Interviewer: The target is a bacterial transcriptional regulator of the CarD family: MYKTGDVVMYGTSGICRVAAVEKRDLTGEEQEYYILRNIYSDKNIYYVPVNNEAALGRMHPVCTKSEVDELISHMNSEGLIWIDNDNKRKEEYSRIIKDADKHEIIRLIKTLYLRRRELSENGRRLRSSDENYLGIAEDMLFEEFAYALGIDRCEVVDYIEKHLA

The starting design is an 82-residue minibinder: GRLFEDVVERMREKGVDERIVEKLERQYDKVLNDSEDVDLEELREVYREVSRKTGDPNISIPDVNDPDSMRRFLQELYVLLS

Computed backbone of the complex, before any changes:
Amino acid sequence: MYKTGDVVMYGTSGICRVAAVEKRDLTGEEQEYYILRNIYSDKNIYYVPVNNEAALGRMHPVCTKSEVDELISHMNSEGLIWIDNDNKRKEEYSRIIKDADKHEIIRLIKTLYLRRRELSENGRRLRSSDENYLGIAEDMLFEEFAYALGIDRCEVVDYIEKHLA
Amino acid sequence: GRLFEDVVERMREKGVDERIVEKLERQYDKVLNDSEDVDLEELREVYREVSRKTGDPNISIPDVNDPDSMRRFLQELYVLLS
Repeated sequence: MYKTGDVVMYGTSGICRVAAVEKRDLTGEEQEYYILRNIYSDKNIYYVPVNNEAALGRMHPVCTKSEVDELISHMNSEGLIWIDNDNKRKEEYSRIIKDADKHEIIRLIKTLYLRRRELSENGRRLRSSDENYLGIAEDMLFEEFAYALGIDRCEVVDYIEKHLA
Repeated sequence: GRLFEDVVERMREKGVDERIVEKLERQYDKVLNDSEDVDLEELREVYREVSRKTGDPNISIPDVNDPDSMRRFLQELYVLLS
């Protein structure tokens, strides 16, 4: 479980700090919440029910630099995950984003980068939903990597390229 | 871009009340016009209703004041509405 001061990723909210763990009556009954504040926008607040496994499944500690470097070292070996059926692809990408597993996020990004390039060679573009999921996945991964590495977000892609095998 | 339109489309598909959709549209238009009058309570209501419709137990106090923070809010709604 998390405690005050912990730095976490929560869903698509970016990097947050656990400001408090408190009982609050926000829905008509009192229950315990993690109170998360975004570290770049401290008025952006999330109340996450402590006893809700689905909500907690979207929380994870921010990676260390060592964990980021290890993820990067395996990026070239991550398999692609293209799914032809649009509805199945949307469902899978939604699951990947909600699970927030770094390996799956990396595979999603790699897959859509390659697909975008293939389509572009024929004057075509990704579907709007694929662009939405790609943008979300990029924000999640690159913001976390930037924080863990202590670099600007705009430097993350260059860092990754320099540290690939 | 298309993110805003895609969010609104998903809200309507999930049966979100049109008055809630109108609240999001108003605040999005304000952000596009560089208004300092963004009504955060309306955005809080949007988030609350989307969370209710999708069974998400979380409560958010959004801090939306520019295009980037609006984009991030829309991305969050998009995922909730998936």

Where do they meet?

Designer: An extended binder segment runs along the target strand carrying Ile45, Tyr46 and Tyr47. The binder's first and fourth helices meet a helical surface including target Asn132, Tyr133 and Asp139. All structures and binding effects here come from computation, not measurement.

Interviewer: Binder Pro57 rests against target Pro49 and Asn52. What does P57K do?

Designer: It is predicted to be neutral, so the starting design stays. The binder shifts, and a backbone hydrogen bond to Asn52 replaces the packing, perhaps an even trade.

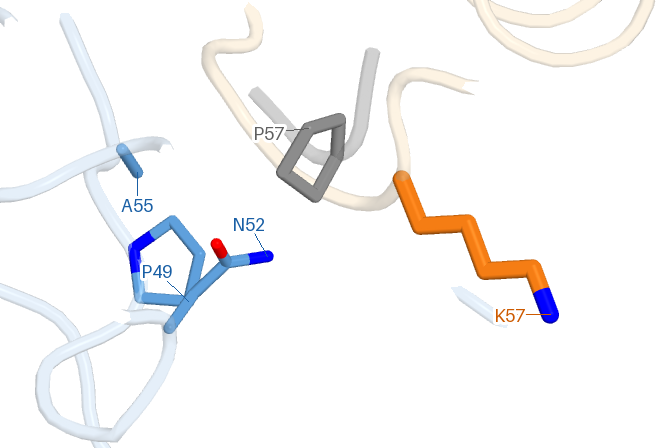
P57K beside target Pro49, Asn52 and Ala55, with the old side chain gray, the new orange and target residues blue. The close-ups each come from a single predicted structure, whose polar contacts are dashed; only those that persist from model to model count as bonds in the text.

Interviewer: And I59S/V79F? Ile59 touches target Leu26 and pairs backbones with Tyr47; Val79 sits against target Thr12, Ile97, Lys98 and Ile136.

Designer: The pair is expected to reduce affinity sharply. Ser59 only grazes the target, Phe79 leaves Thr12 and Ile136 for target Arg58 and Ser94, and binder Ile61 loses its backbone pairing. The strand may be loosened, though either substitution could be responsible.

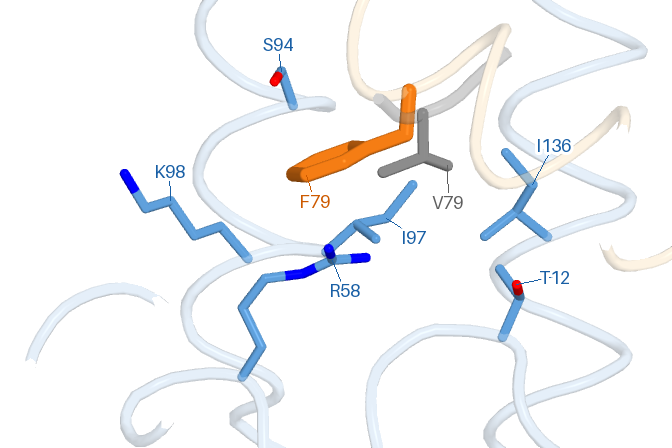
V79F with target Thr12, Arg58, Ser94, Ile97, Lys98 and Ile136.

Interviewer: R10L replaces an arginine that hydrogen-bonds to target Tyr133.

Designer: That is predicted to be beneficial, giving the best design so far. Leu10 has no steady target contact, and elsewhere one hydrogen bond forms as another goes. The contacts don't explain the gain, although leucine may suit the binder's first helix.

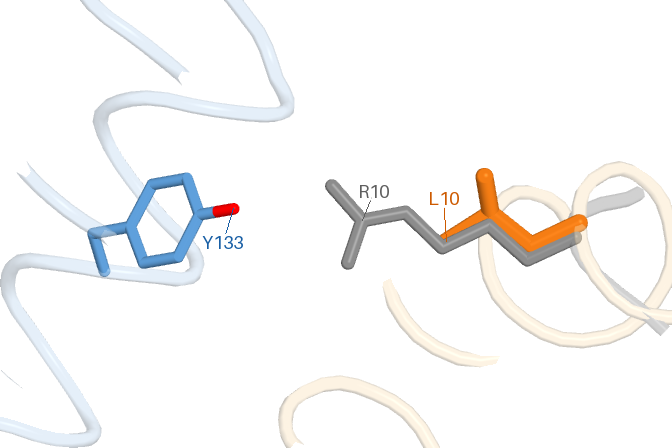
R10L near target Tyr133.

Interviewer: What about R2Y, where the arginine leans on target Ser128?

Designer: It is expected to reduce affinity. Tyr2 hardly reaches Ser128, and distant contacts disappear, including binder Glu76's hydrogen bond to target Tyr46. Why the effect spreads is unclear.

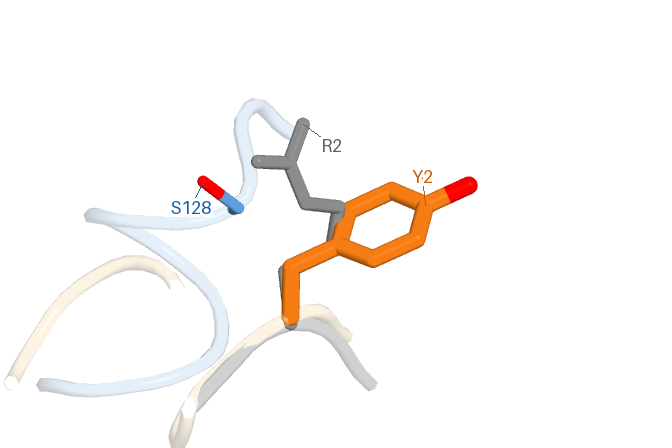
R2Y near target Ser128.

Interviewer: V79A shrinks the side chain facing target Thr12, Ile97, Lys98 and Ile136.

Designer: The substitution is predicted to be neutral and isn't kept. Alanine only brushes those residues, while binder Ser82 gains a backbone hydrogen bond to target Ser94. Valine's packing seems dispensable.

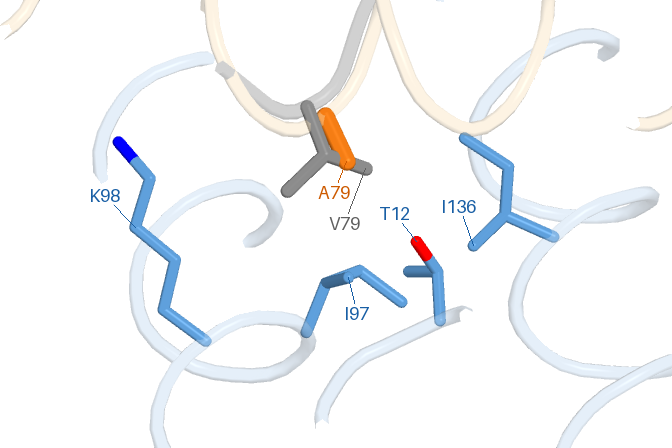
V79A with target Thr12, Ile97, Lys98 and Ile136.

Interviewer: Glu76 lies against target Tyr46 and hydrogen-bonds to it. How does E76I fare?

Designer: It is predicted to be strongly deleterious. Isoleucine makes little contact, and binder Ile59 and Ile61 lose strand packing. This spot probably needs a side chain that can accept hydrogen bonds.

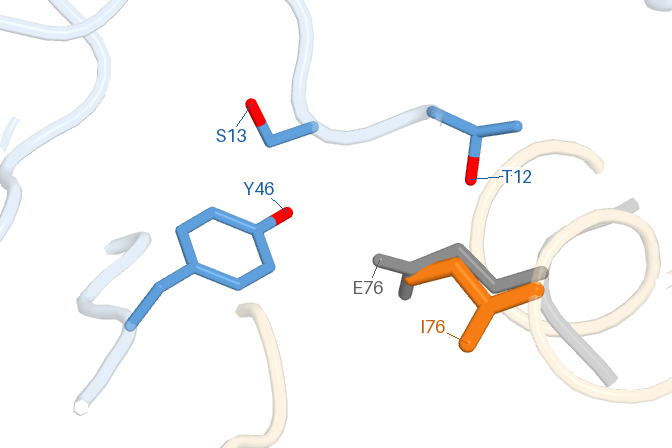
E76I with target Thr12, Ser13 and Tyr46.

Interviewer: And I61K? Ile61 contacts target Ile45 and Tyr47, with backbone bonds to Asn44 and Ile45.

Designer: Affinity is expected to stay about the same, and isoleucine remains. Lysine preserves the Ile45 backbone pairing and Tyr47 packing, its long carbon chain probably standing in for isoleucine.

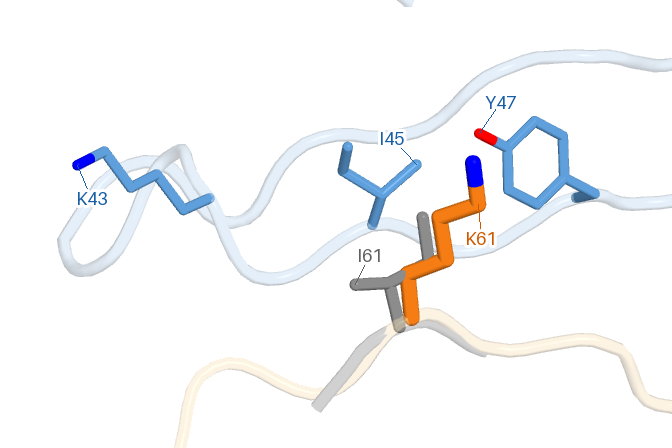
I61K with target Lys43, Ile45 and Tyr47.

Interviewer: R2S/I59M changes the arginine on target Ser128 and the isoleucine against target Leu26, Tyr33 and Tyr47.

Designer: Together they are predicted to be deleterious. Ser2 has no steady contact, and in a shifted pose Met59 lies on target Ala55 and Arg58, without the Tyr47 backbone pairing. Either loss could matter.

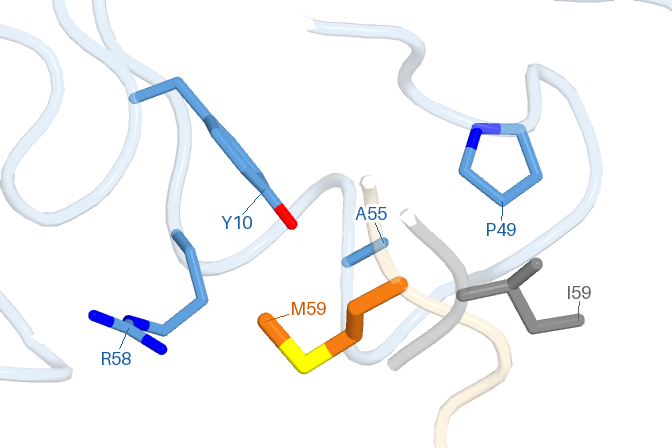
I59M with target Tyr10, Pro49, Ala55 and Arg58, the old binder overlaid on the new pose.

Interviewer: Arg71 and Arg72 form salt bridges with target Asp139 and Glu143, respectively. What follows from R71F/R72K?

Designer: They are expected to reduce affinity greatly. The pose moves, and Lys72 keeps its bridge while reaching target Thr12 and Ser13. Phe71 cannot pair with Asp139, a likely cause, though it isn't tested alone.

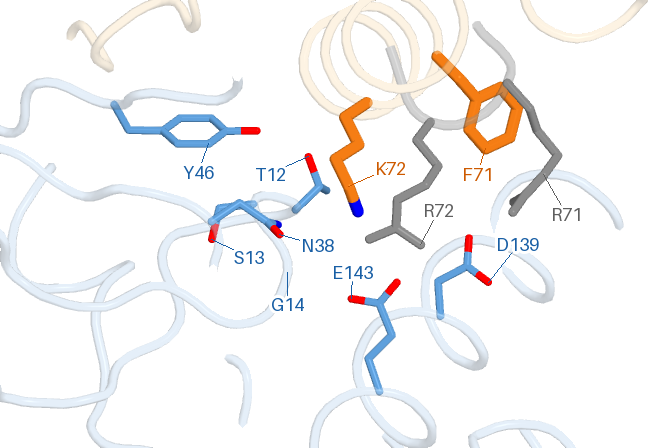
R71F/R72K with target Thr12, Ser13, Gly14, Asn38, Tyr46, Asp139 and Glu143.

Interviewer: Then S69G/R71K? Ser69 has no steady target contact, and Arg71 has that bridge to Asp139.

Designer: This pair is expected to enhance affinity and joins R10L in the best design so far. Lys71 retains the bridge, and Gly69 skims target Asn44. The binder resettles, bringing its Pro57 and Asn58 against target Ala54. The new fit may help, but neither substitution can be credited separately.

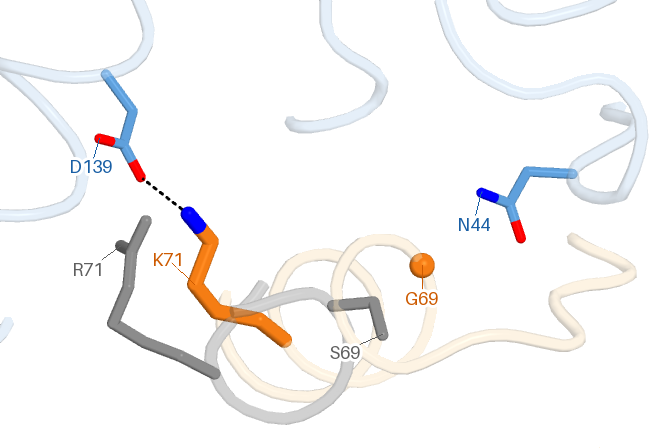
S69G/R71K with target Asn44 and Asp139.

Interviewer: Asp63 now pairs backbones with target Ile45 and touches Tyr47, while Tyr78 rests on target Ser129, Asn132 and Tyr133. What of D63V/Y78F?

Designer: The combination is predicted to be deleterious. Phe78 keeps its neighbors and adds target Ile136, but Val63 loses steady contact, which suggests trouble at the strand.

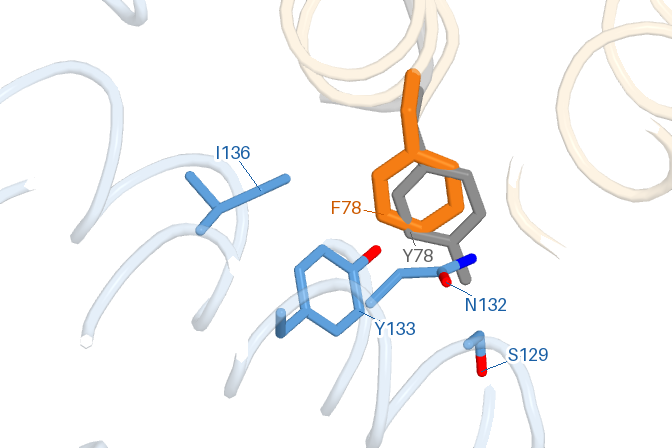
Y78F with target Ser129, Asn132, Tyr133 and Ile136.

Interviewer: And I61L/S82Q? Ile61 now touches target Leu26 and pairs with Tyr47; Ser82 hydrogen-bonds to target Tyr133.

Designer: This trial is expected to reduce affinity substantially. Both new residues keep those contacts, and Gln82 adds target Ser94. Binder Asn58 and Ile59 lose packing, but the contacts hardly account for so large a drop.

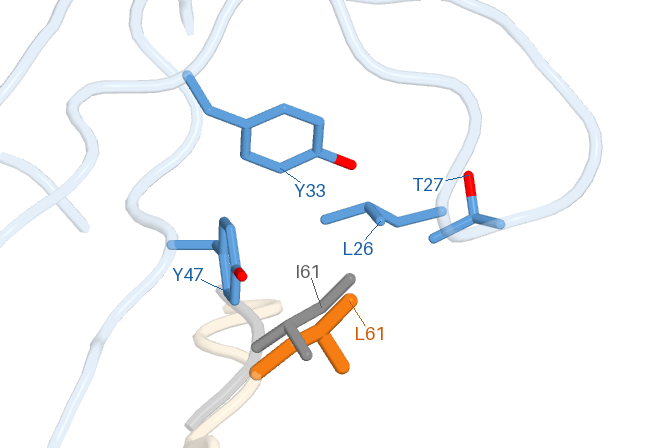
I61L with target Leu26, Thr27, Tyr33 and Tyr47.

Interviewer: D63N/Y78F revisits the aspartate paired with target Ile45 and the tyrosine beside target Tyr133.

Designer: It is predicted to be deleterious. Asn63 stays paired and hydrogen-bonds to target Tyr47, and Phe78 packs as before, but binder Ile61 loses its backbone bond to Tyr47. The missing charge or the missing hydroxyl could be responsible.

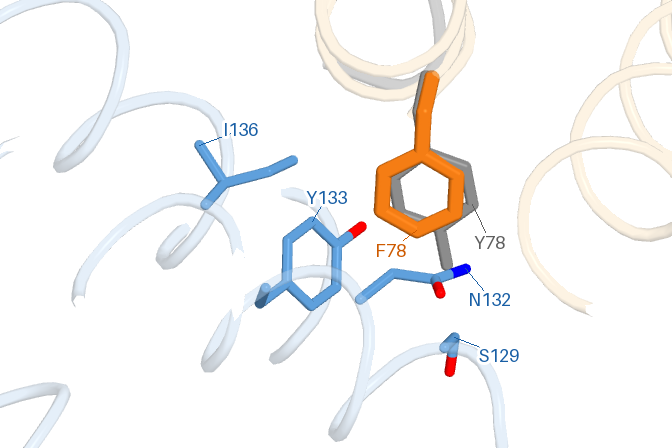
Y78F among target Ser129, Asn132, Tyr133 and Ile136.

Interviewer: What does D63V do alone, at that contact with target Ile45 and Tyr47?

Designer: By itself it is expected to reduce affinity. Valine merely brushes target Lys43 and Asn44, and binder Pro57 and Asn58 lose hydrogen bonds. Aspartate may help position the whole segment, so the earlier D63V/Y78F result need not reflect Phe78.

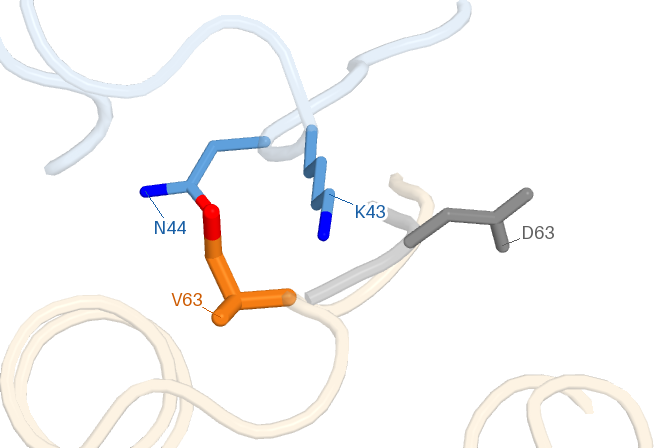
D63V with target Lys43 and Asn44, the old binder overlaid on the new pose.

Interviewer: Binder Asn58 hydrogen-bonds to target Tyr10 and touches Ala54 and Ala55. What about N58D?

Designer: That is predicted to be deleterious. Asp58 gives up those contacts and only grazes target Asn52. A neutral amide may suit this alanine-lined spot better than a charge.

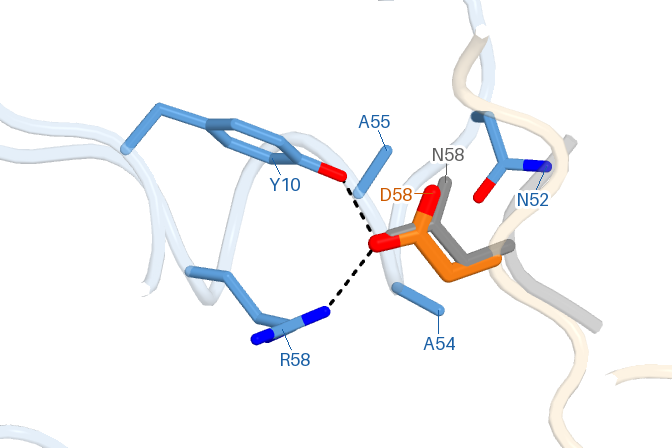
N58D with target Tyr10, Asn52, Ala54, Ala55 and Arg58.

Interviewer: And D63V/N65R? Asp63 pairs with target Ile45, and Asn65's backbone bonds to target Lys43 and Asn44.

Designer: The two are expected to reduce affinity. Val63 stays paired this time, but Arg65 loses the Lys43 backbone bond. Binder Pro57 and Asn58 lose hydrogen bonds as with D63V alone, so arginine apparently offers no rescue.

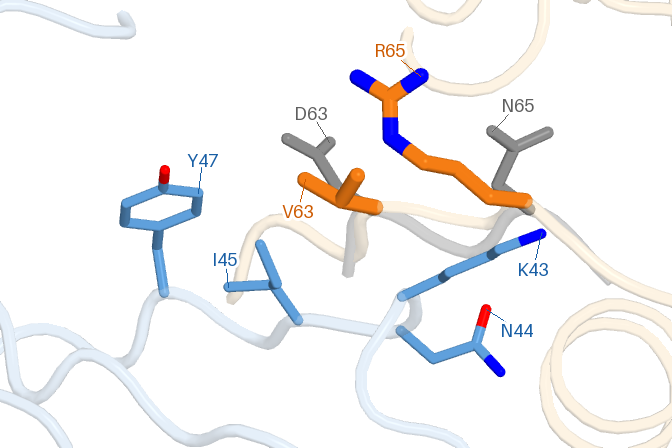
D63V/N65R with target Lys43, Asn44, Ile45 and Tyr47.

Interviewer: R44F/N58D changes binder Arg44, which grazes target Leu26 and Tyr47, and the asparagine bonded to target Tyr10.

Designer: It is predicted to be deleterious. Phe44 scarcely meets Leu26. Asp58 keeps the Tyr10 bond and forms a salt bridge with target Arg58, yet leaves Ala54. The bridge may not repay the cost of placing a charge there, though Phe44 could contribute.

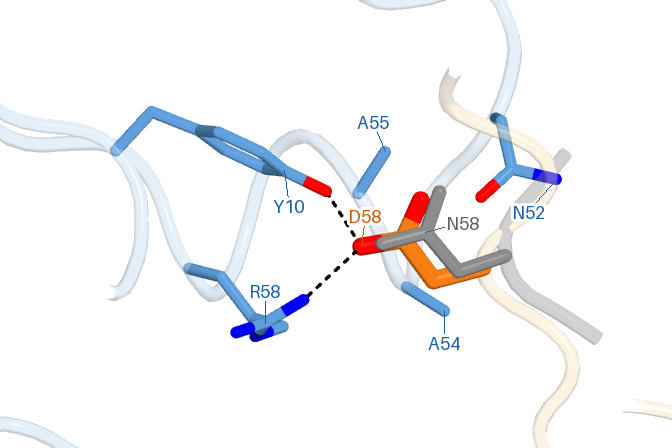
N58D beside target Tyr10, Asn52, Ala54, Ala55 and Arg58.

Interviewer: Which design comes out best overall?

Designer: The one carrying R10L/S69G/R71K, which is expected to enhance affinity greatly over the start, with a confidently predicted interface: GRLFEDVVELMREKGVDERIVEKLERQYDKVLNDSEDVDLEELREVYREVSRKTGDPNISIPDVNDPDGMKRFLQELYVLLS

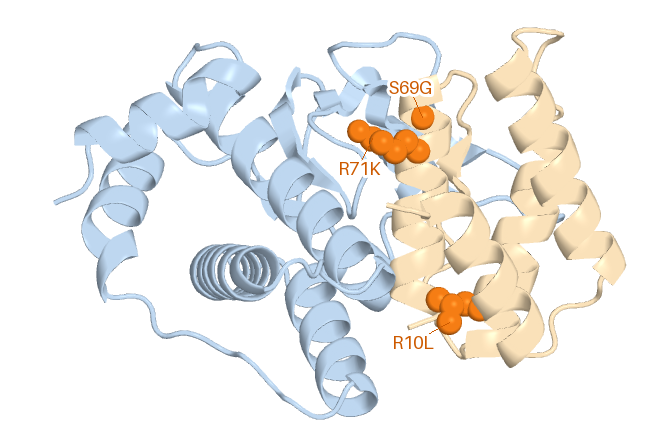
The final complex, target pale blue and binder pale orange, with side chains that differ from the start as orange spheres.

Interviewer: What does this target want from a binder?

Designer: The predictions favor an extended segment whose positions 61, 63 and 65 pair backbones with target Tyr47, Ile45 and Lys43. They favor aspartate at 63, neutral asparagine at 58 and isoleucine at 59 and 61, although lysine at 61 is tolerated in the earlier pose.

On the fourth helix, they favor positive side chains at 71 and 72 facing target Asp139 and Glu143, and glutamate at 76, which finally bonds to target Thr12 and Arg58. Tyr78 rests against target Tyr133, while position 79 can be small. Leucine is preferred to arginine at 10, and Gly69 is supported only alongside Lys71.

They argue against isoleucine at 76, valine at 63, aspartate at 58, tyrosine at 2 and, less certainly, losing the charge at 71. A new local contact seems to offer little when the neighboring segment loses its fit.